# Shaping a minibinder for a bacterial polyketide cyclase

The target is a bacterial polyketide cyclase.

Target sequence: MTEANEFVYTRVLDAPRELVFKVWSEVEHLKNWWGPVGLELGIAKLDFRPGGIFHYNMRSPEGDVMWGRFVYREIIAPEKIVFINSFSNEEGDAVRAPFSAEFPIEILNTVSFIENEGKTTLTLRGAPLNATEEELIFYSGMFESMEQGFGGTFDQLAEYLTKV

Starting minibinder: SELAEIVERGSLAKFPRFVETYRRKARRDLRRVRRRLGGGSREAIEAELVRVLKRLLLPLIMYFPMDYPLLVRFAKVLARQAMA

A model of the two together, with the target as the first chain:
């Protein structure tokens, strides 16, 4: 059950671990790669520490926005970032995803970084918090879509890393 | 069909109730747009409905492989179906 309900995505990045970690830790970097392809980071406030919050919006080409937030649980530089990921309102409260009543409100994400021969293996894990059985089933049903969506975001990260 | 192509490209095929849910929301939003615009032209009502639906659909892009042009096409198809 837990394994069936945990999303795992792995990406090898052509950059040292310290750099890959750093571009997760500063708004000046995040604005260049974080988020879905075709949207850009608009308003962003980052308090990168355990208990801190990254509260941001993504802006469409026509100016519509949607909000998200991370609540950091654990940060072990340069190897691991643990945060609670959710959609949010403009005030910074977690909200349910508008596309589904069955999508879990809060996802515990663990991002780990392992360096080998100058390259970094990034692993993103996602597991719903306090989710009903229906929410767990729905979340597991989204793994294929999520892999494709995160693939786009991490393509942006890989491209950005060639420029820093 | 155009809708079927959008569903396939956006990886929504495993979520058959999403399309029906969005059709239902499009009809709801059409009623709201008509109330706001009163005697507006068909073209004005459709344009506003498309704008509303683009906003409604935007969160899909966070978890589905739907680029923004595809999202816009989805909004337009939903608006046309609601107004038909």
């Amino acid at each position: 059950m837990t394994e069936a309900n945990e999303f795992v995505y792995t990406r090898v990045l052509d950059a040292p671990r310290e750099l890959v970690f750093k571009v997760w830790s500063e708004v000046e970097h995040l604005k260049n790669w974080w988020g879905p392809v075709g949207l850009e980071l608009g308003i962003a406030k980052l308090d990168f520490r355990p208990g801190g919050i990254f509260h941001y919006n993504m802006r469409s080409p026509e100016g519509d926005v949607m909000w998200g937030r991370f609540v950091y649980r654990e940060i072990i530089a340069p190897e691991k970032i643990v945060f609670i990921n959710s959609f949010s309102n403009e005030e910074g409260d977690a909200v349910r995803a508008p596309f589904s009543a069955e999508f879990p409100i809060e996802i515990l994400n663990t991002v780990s970084f392992i360096e080998n021969e100058g390259k970094t293996t990034l692993t993103l894990r996602g597991a719903p918090l306090n989710a009903t059985e229906e929410e767990l089933i729905f979340y597991s049903g989204m793994f294929e879509s999520m892999e494709q969506g995160f693939g786009g975001t991490f393509d942006q990260l890989a491209e950005y890393l060639t420029k820093v | 069909s155009e809708l079927a192509e959008i569903v396939e490209r956006g990886s929504l095929a495993k979520f058959p109730r999403f399309v029906e849910t969005y059709r239902r929301k499009a009809r709801r939003d059409l009623r709201r747009v008509r109330r706001r615009l009163g005697g507006g032209s068909r073209e004005a009502i459709e344009a506003e409905l498309v704008r509303v639906l683009k906003r409604l659909l935007l969160p899909l892009i966070m978890y589905f492989p739907m680029d923004y042009p595809l999202l816009v096409r989805f909004a337009k198809v939903l608006a046309r179906q609601a107004m038909a």

Every structure and binding outcome here is a computed prediction, with no laboratory measurement behind it.

## The third helix and the flanking loops

The first variant combines K14N and P59V. In the starting binder, K14 sits in a loop and forms a salt bridge with the target's E144, while P59, in helix 3, rests against the target's F87 and P98.

Predicted binding is reduced, so the starting design remains the current lead. N14 only grazes the target's G141 and E144, whereas V59 keeps the proline's partners and adds target F99. Either the lost charge pair or the altered helix shape could be responsible.

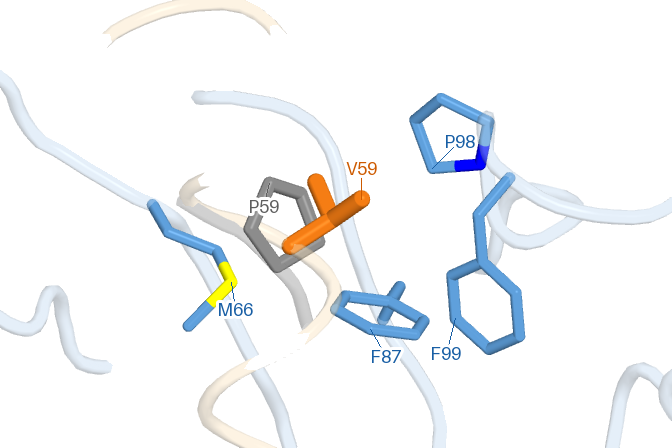
P59V beside target M66, F87, P98 and F99, with the old side chain in gray, the new one in orange and target residues in blue. Dashes in these pictures mark polar contacts in a single prediction; the description keeps to bonds found in a majority of the models.

Also in helix 3, I61L replaces an isoleucine that lies against the target's P36 and L39. The modelled interface improves, and this variant becomes the current lead. Leucine keeps both partners, while binder Y63 gains contact with target F150 and binder S11 settles against target S145. Moving the side chain's branch away from the backbone may suit the helix and let its neighbors seat better.

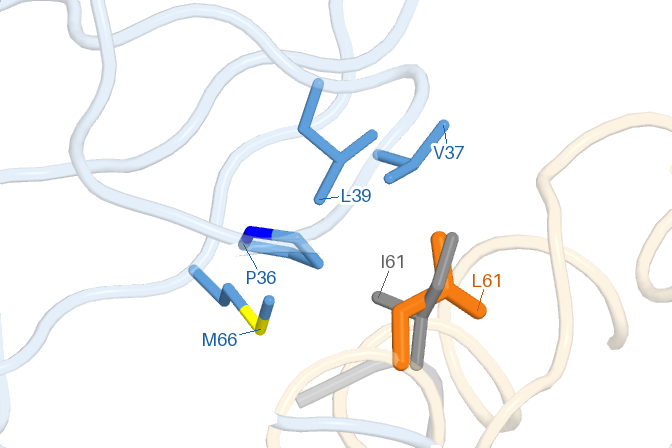
I61L with target residues P36, V37, L39 and M66.

F15D puts an acid in place of a binder loop phenylalanine that touches the target's F138 and M142. Predicted binding is essentially unchanged, and the substitution is not kept. D15 makes no lasting contact, and binder F18 loses touch with target S100. The contacts do not explain why this costs so little.

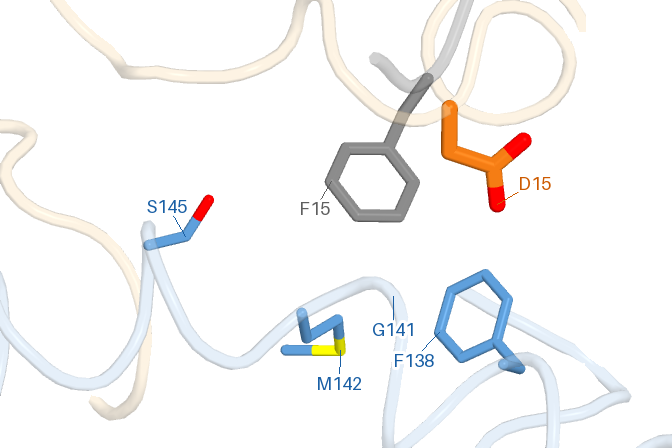
F15D near target residues F138, G141, M142 and S145.

In the loop after helix 3, D67M replaces an aspartate that only brushes the target's V37. The change is predicted to be harmful and is dropped. Methionine does settle against V37, but binder S11 loses its packing against target S145. The local gain may come with a small shift that is unfavorable elsewhere.

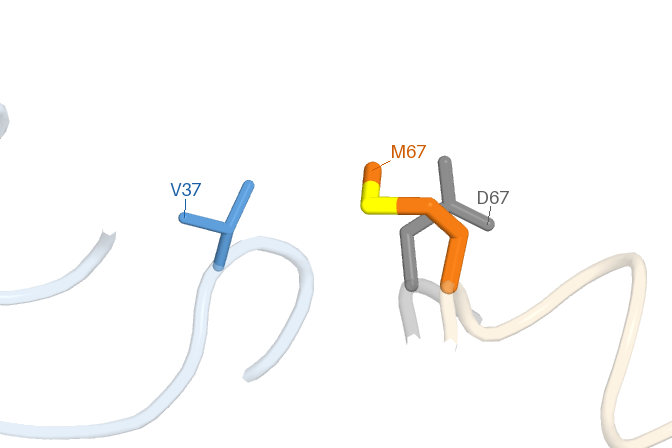
D67M next to target residue V37.

## The hydrophobic center and its rim

F18W and L58Y enlarge two binder side chains at once. F18, in helix 2, contacts the target's F99, S100 and F138. L58, in helix 3, nestles among the target's L39, S60, D64, V65 and M66.

Predicted binding is far weaker, and the current lead stays. The binder can no longer be placed reliably on the target, so there are no new contacts to interpret. Crowding by either larger ring is plausible.

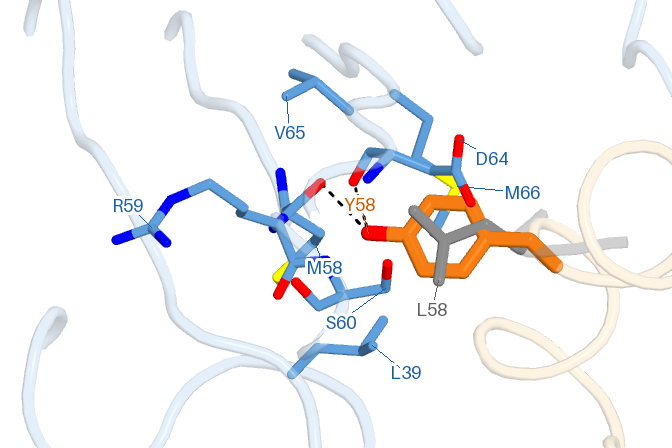
L58Y among target residues including L39, S60, D64, V65 and M66.

Another pair, F18N and P59D, introduces polar side chains. Binder F18 lies against the target's F99, S100 and F138, and binder P59 against its M66, F87 and P98.

The modelled interface deteriorates sharply, and neither substitution is carried forward. N18 scarcely reaches the old partners, while D59 sits against the target's F87, P98 and F99. Burying a charge among these nonpolar rings is probably costly, although the thinner packing at position 18 may also contribute.

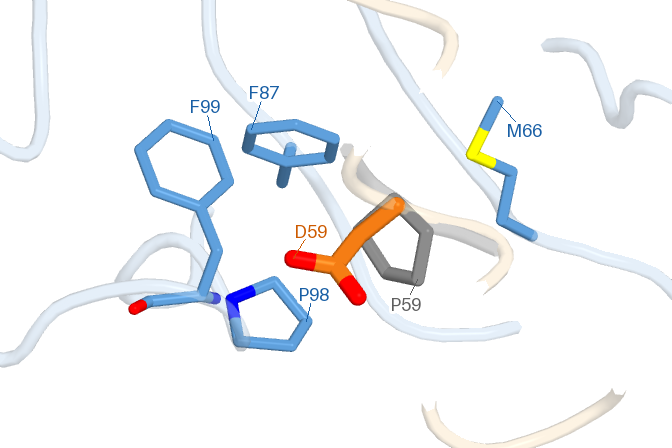
P59D with target residues M66, F87, P98 and F99.

In helix 4, Y68T shortens a tyrosine that leans on the target's S60 and P61. This is predicted to weaken binding, so the tyrosine stays. Threonine makes only glancing contact with target G38, and the salt bridge from binder K54 to target E62 disappears. It seems to take a long side chain to reach this target loop.

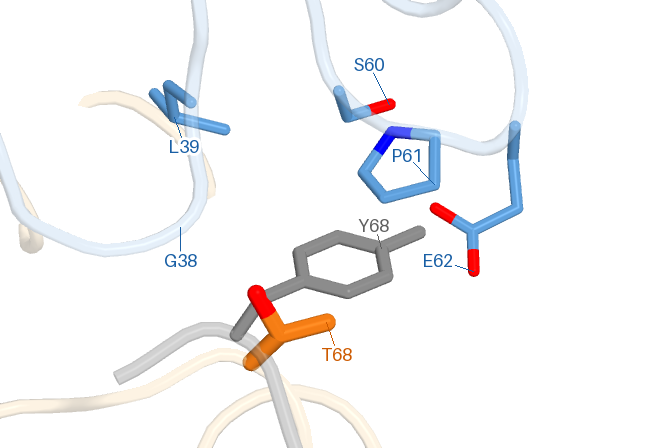
Y68T near target residues G38, L39, S60, P61 and E62.

Y63M alters a helix 3 residue surrounded by the target's F87, F99, F103, M142, M146 and F150. Predicted binding is weaker, and Y63 is retained. Methionine keeps all of those partners except F150. A flexible chain probably fills this aromatic pocket less completely than a broad, rigid ring.

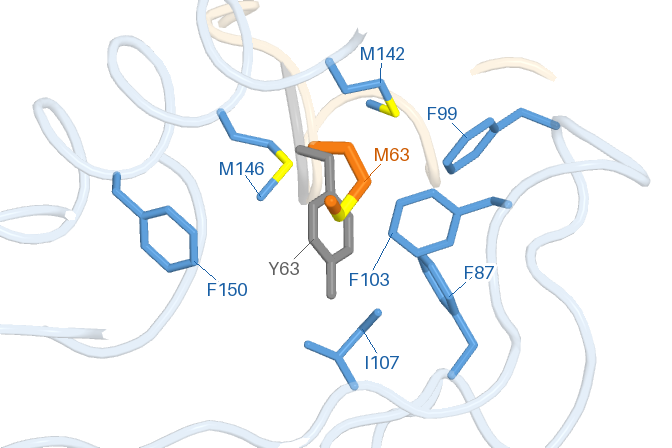
Y63M amid target residues F87, F99, F103, I107, M142, M146 and F150.

L58F and L61F together turn two helix 3 leucines into phenylalanines. L58 touches the target's L39, S60, D64, V65 and M66, and L61 touches its P36 and L39.

Predicted binding is greatly reduced, and both leucines stay. No trustworthy arrangement of the complex emerges. Both variants with a ring at binder position 58 end this way, which suggests limited room there, but each carries a second substitution that could be responsible.

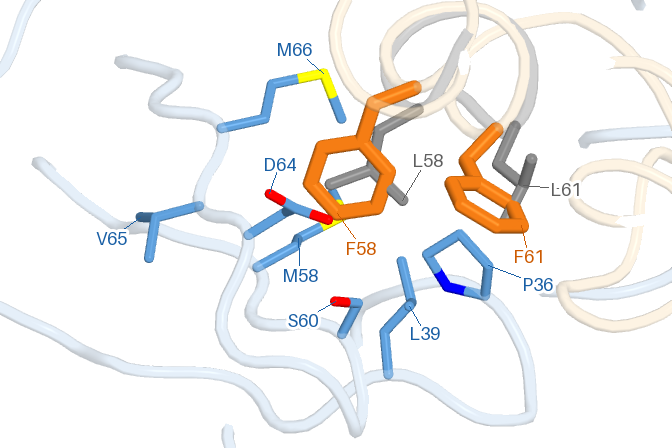
L58F and L61F with target residues including P36, L39, D64, V65 and M66.

Just past helix 3, P65L replaces a loop proline that rests on the target's S145 and Q148. The substitution is predicted to be very harmful and is set aside.

Leucine contacts target M142 instead, and its neighbors rearrange: binder M62 reaches target Y56, and binder F64 meets target P36 and G149. Meanwhile binder S11 loses its backbone hydrogen bond and packing with target S145, and binder F18 leaves target S100. Proline's rigidity likely holds this loop in a shape that positions the rest of the interface.

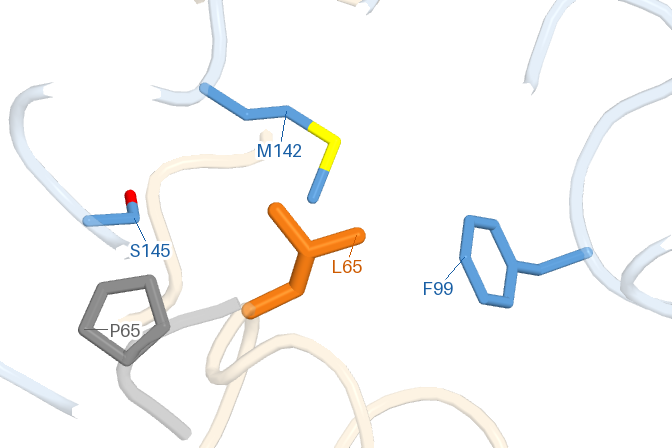
P65L, with the old binder laid onto the new pose, beside target residues F99, M142 and S145.

In helix 2, Y22M replaces a tyrosine that touches the target's F99. Predicted binding stays about the same, and the current lead is unchanged. Methionine still meets F99, though binder Y63 and F64 lose contact with it and binder F18 parts from target S100. Binder L56 gains contact with target P98, which may offset those losses.

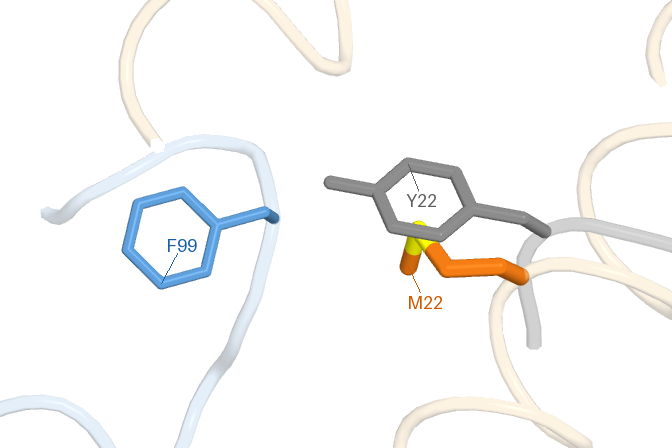
Y22M beside target residue F99.

## The charged edges

K54R and R55T change neighboring residues in helix 3. K54 forms a salt bridge with the target's E62, while R55 lies against the target's D64 and pairs with its charge.

Predicted binding is improved, and both substitutions join I61L in the current lead. R54 lies along E62 and D64 and takes over the salt bridge to D64, leaving T55 only skimming target D64 and V65. Binder Y68 gains hydrogen bonds to target S60 and D64, and the backbones of binder Y63 and target M146 form another. On the other hand, binder S11 lets go of target S145, and binder Y63 of target F99. Arginine may organize this polar edge better from position 54, but the two substitutions' effects cannot be separated.

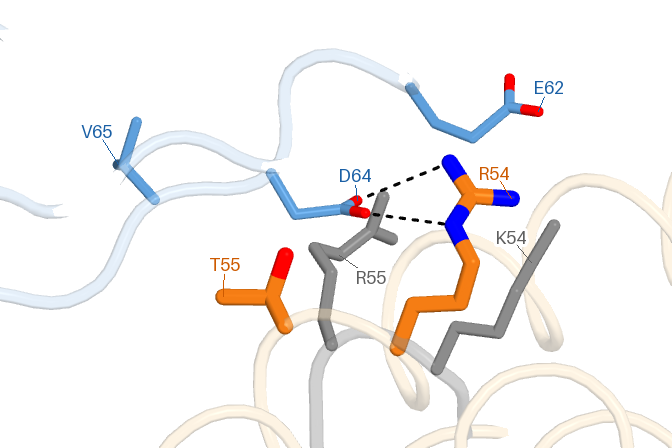
K54R and R55T with target residues E62, D64 and V65.

K14N now appears alone, replacing the loop lysine that pairs with the target's E144. It is predicted to be harmless, but brings no clear gain and is not adopted. N14 has no stable target contact, so this salt bridge looks dispensable. That points to P59V as the likelier liability in the first variant, although the surrounding design has since changed.

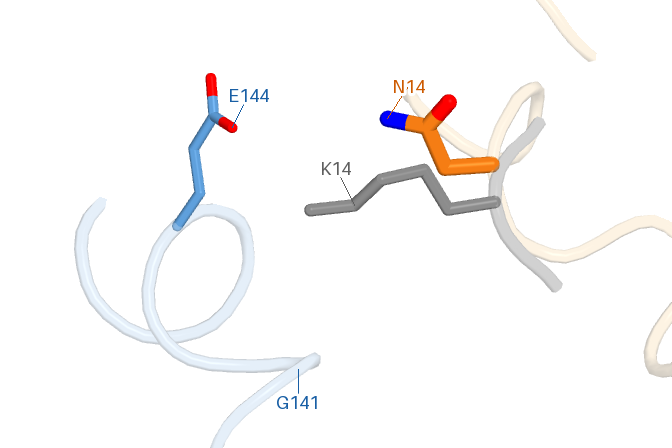
K14N near target residues G141 and E144.

R54Y exchanges the helix 3 arginine, which touches target E62 and forms a salt bridge with target D64, for a neutral ring. Predicted binding is much weaker, so R54 stays.

Tyrosine still touches both acids but cannot form the bridge. Binder Y68 loses its hydrogen bonds to target S60 and D64, and binder L58 loses target V65. A new bridge from binder R51 to target D64 and renewed contact between binder Y63 and target F99 do not compensate. A positive charge at position 54 probably supports the whole local network.

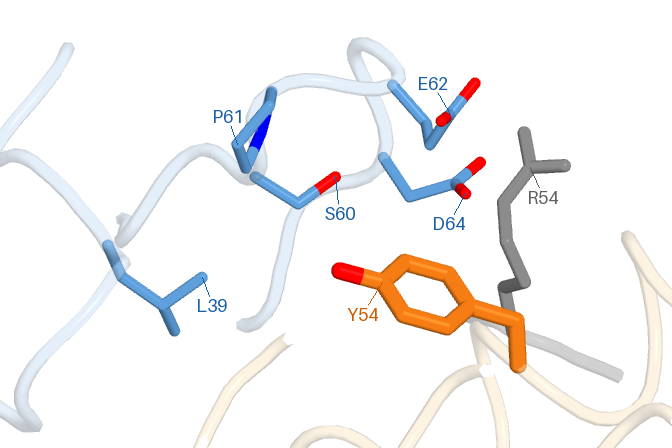
R54Y with target residues L39, S60, P61, E62 and D64.

## The face of the second helix

F18V trims the helix 2 phenylalanine that contacts the target's F99, S100 and F138. The substitution is predicted to strengthen binding, and it enters the current lead.

Valine keeps F99 and F138, and binder F64 gains contact with target F99. Binder Y63, however, loses target F150 and its backbone hydrogen bond to target M146, so the contacts alone do not explain the gain. A compact nonpolar side chain may preserve the useful packing while giving its neighbors room. Tryptophan and asparagine would each offer only part of that, though neither is tested alone.

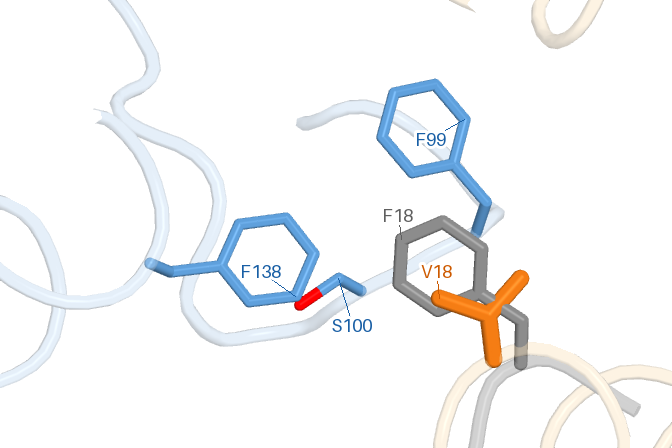
F18V beside target residues F99, S100 and F138.

## The whole interface

The best design overall carries F18V, K54R, R55T and I61L. Its predicted binding is far stronger than the starting design's, and its interface is modelled with confidence.

Final minibinder: SELAEIVERGSLAKFPRVVETYRRKARRDLRRVRRRLGGGSREAIEAELVRVLRTLLLPLLMYFPMDYPLLVRFAKVLARQAMA

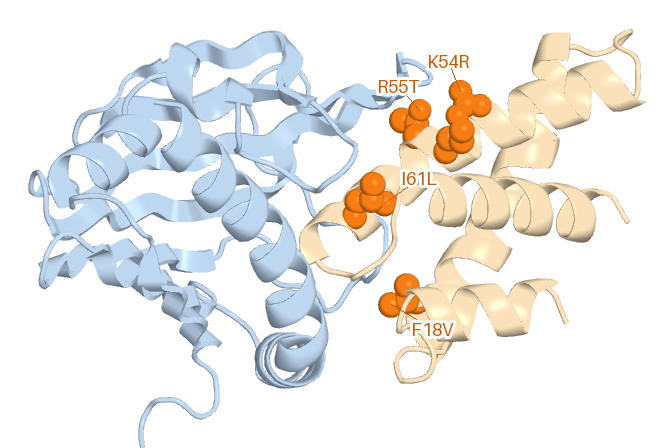
The final complex, with the target in pale blue, the binder in pale orange and side chains that differ from the start as orange spheres.

## What this target wants from a binder

The predictions favor a closely fitted hydrophobic face on helix 3. Binder L58 and L61 cover the area around target L39, P59 and M62 meet target M66 and F87, and Y63 fills the aromatic pocket better than methionine does. Leucine is preferred to isoleucine at binder position 61. Beside this helix, the models favor a rigid proline at 65 and a compact, nonpolar valine at 18.

At the target's acidic E62 and D64, they favor a positive residue at binder position 54, best as arginine paired with T55, along with a tyrosine at 68 that can reach in and form hydrogen bonds. Binder positions 14, 15 and 22 tolerate the single substitutions tried.

The predictions argue most directly against losing the binder's P65, its charge at 54 or its tyrosines at 63 and 68, and against methionine at 67. Paired substitutions also suggest avoiding larger rings at 58 and 61, and replacements for P59, especially charged ones.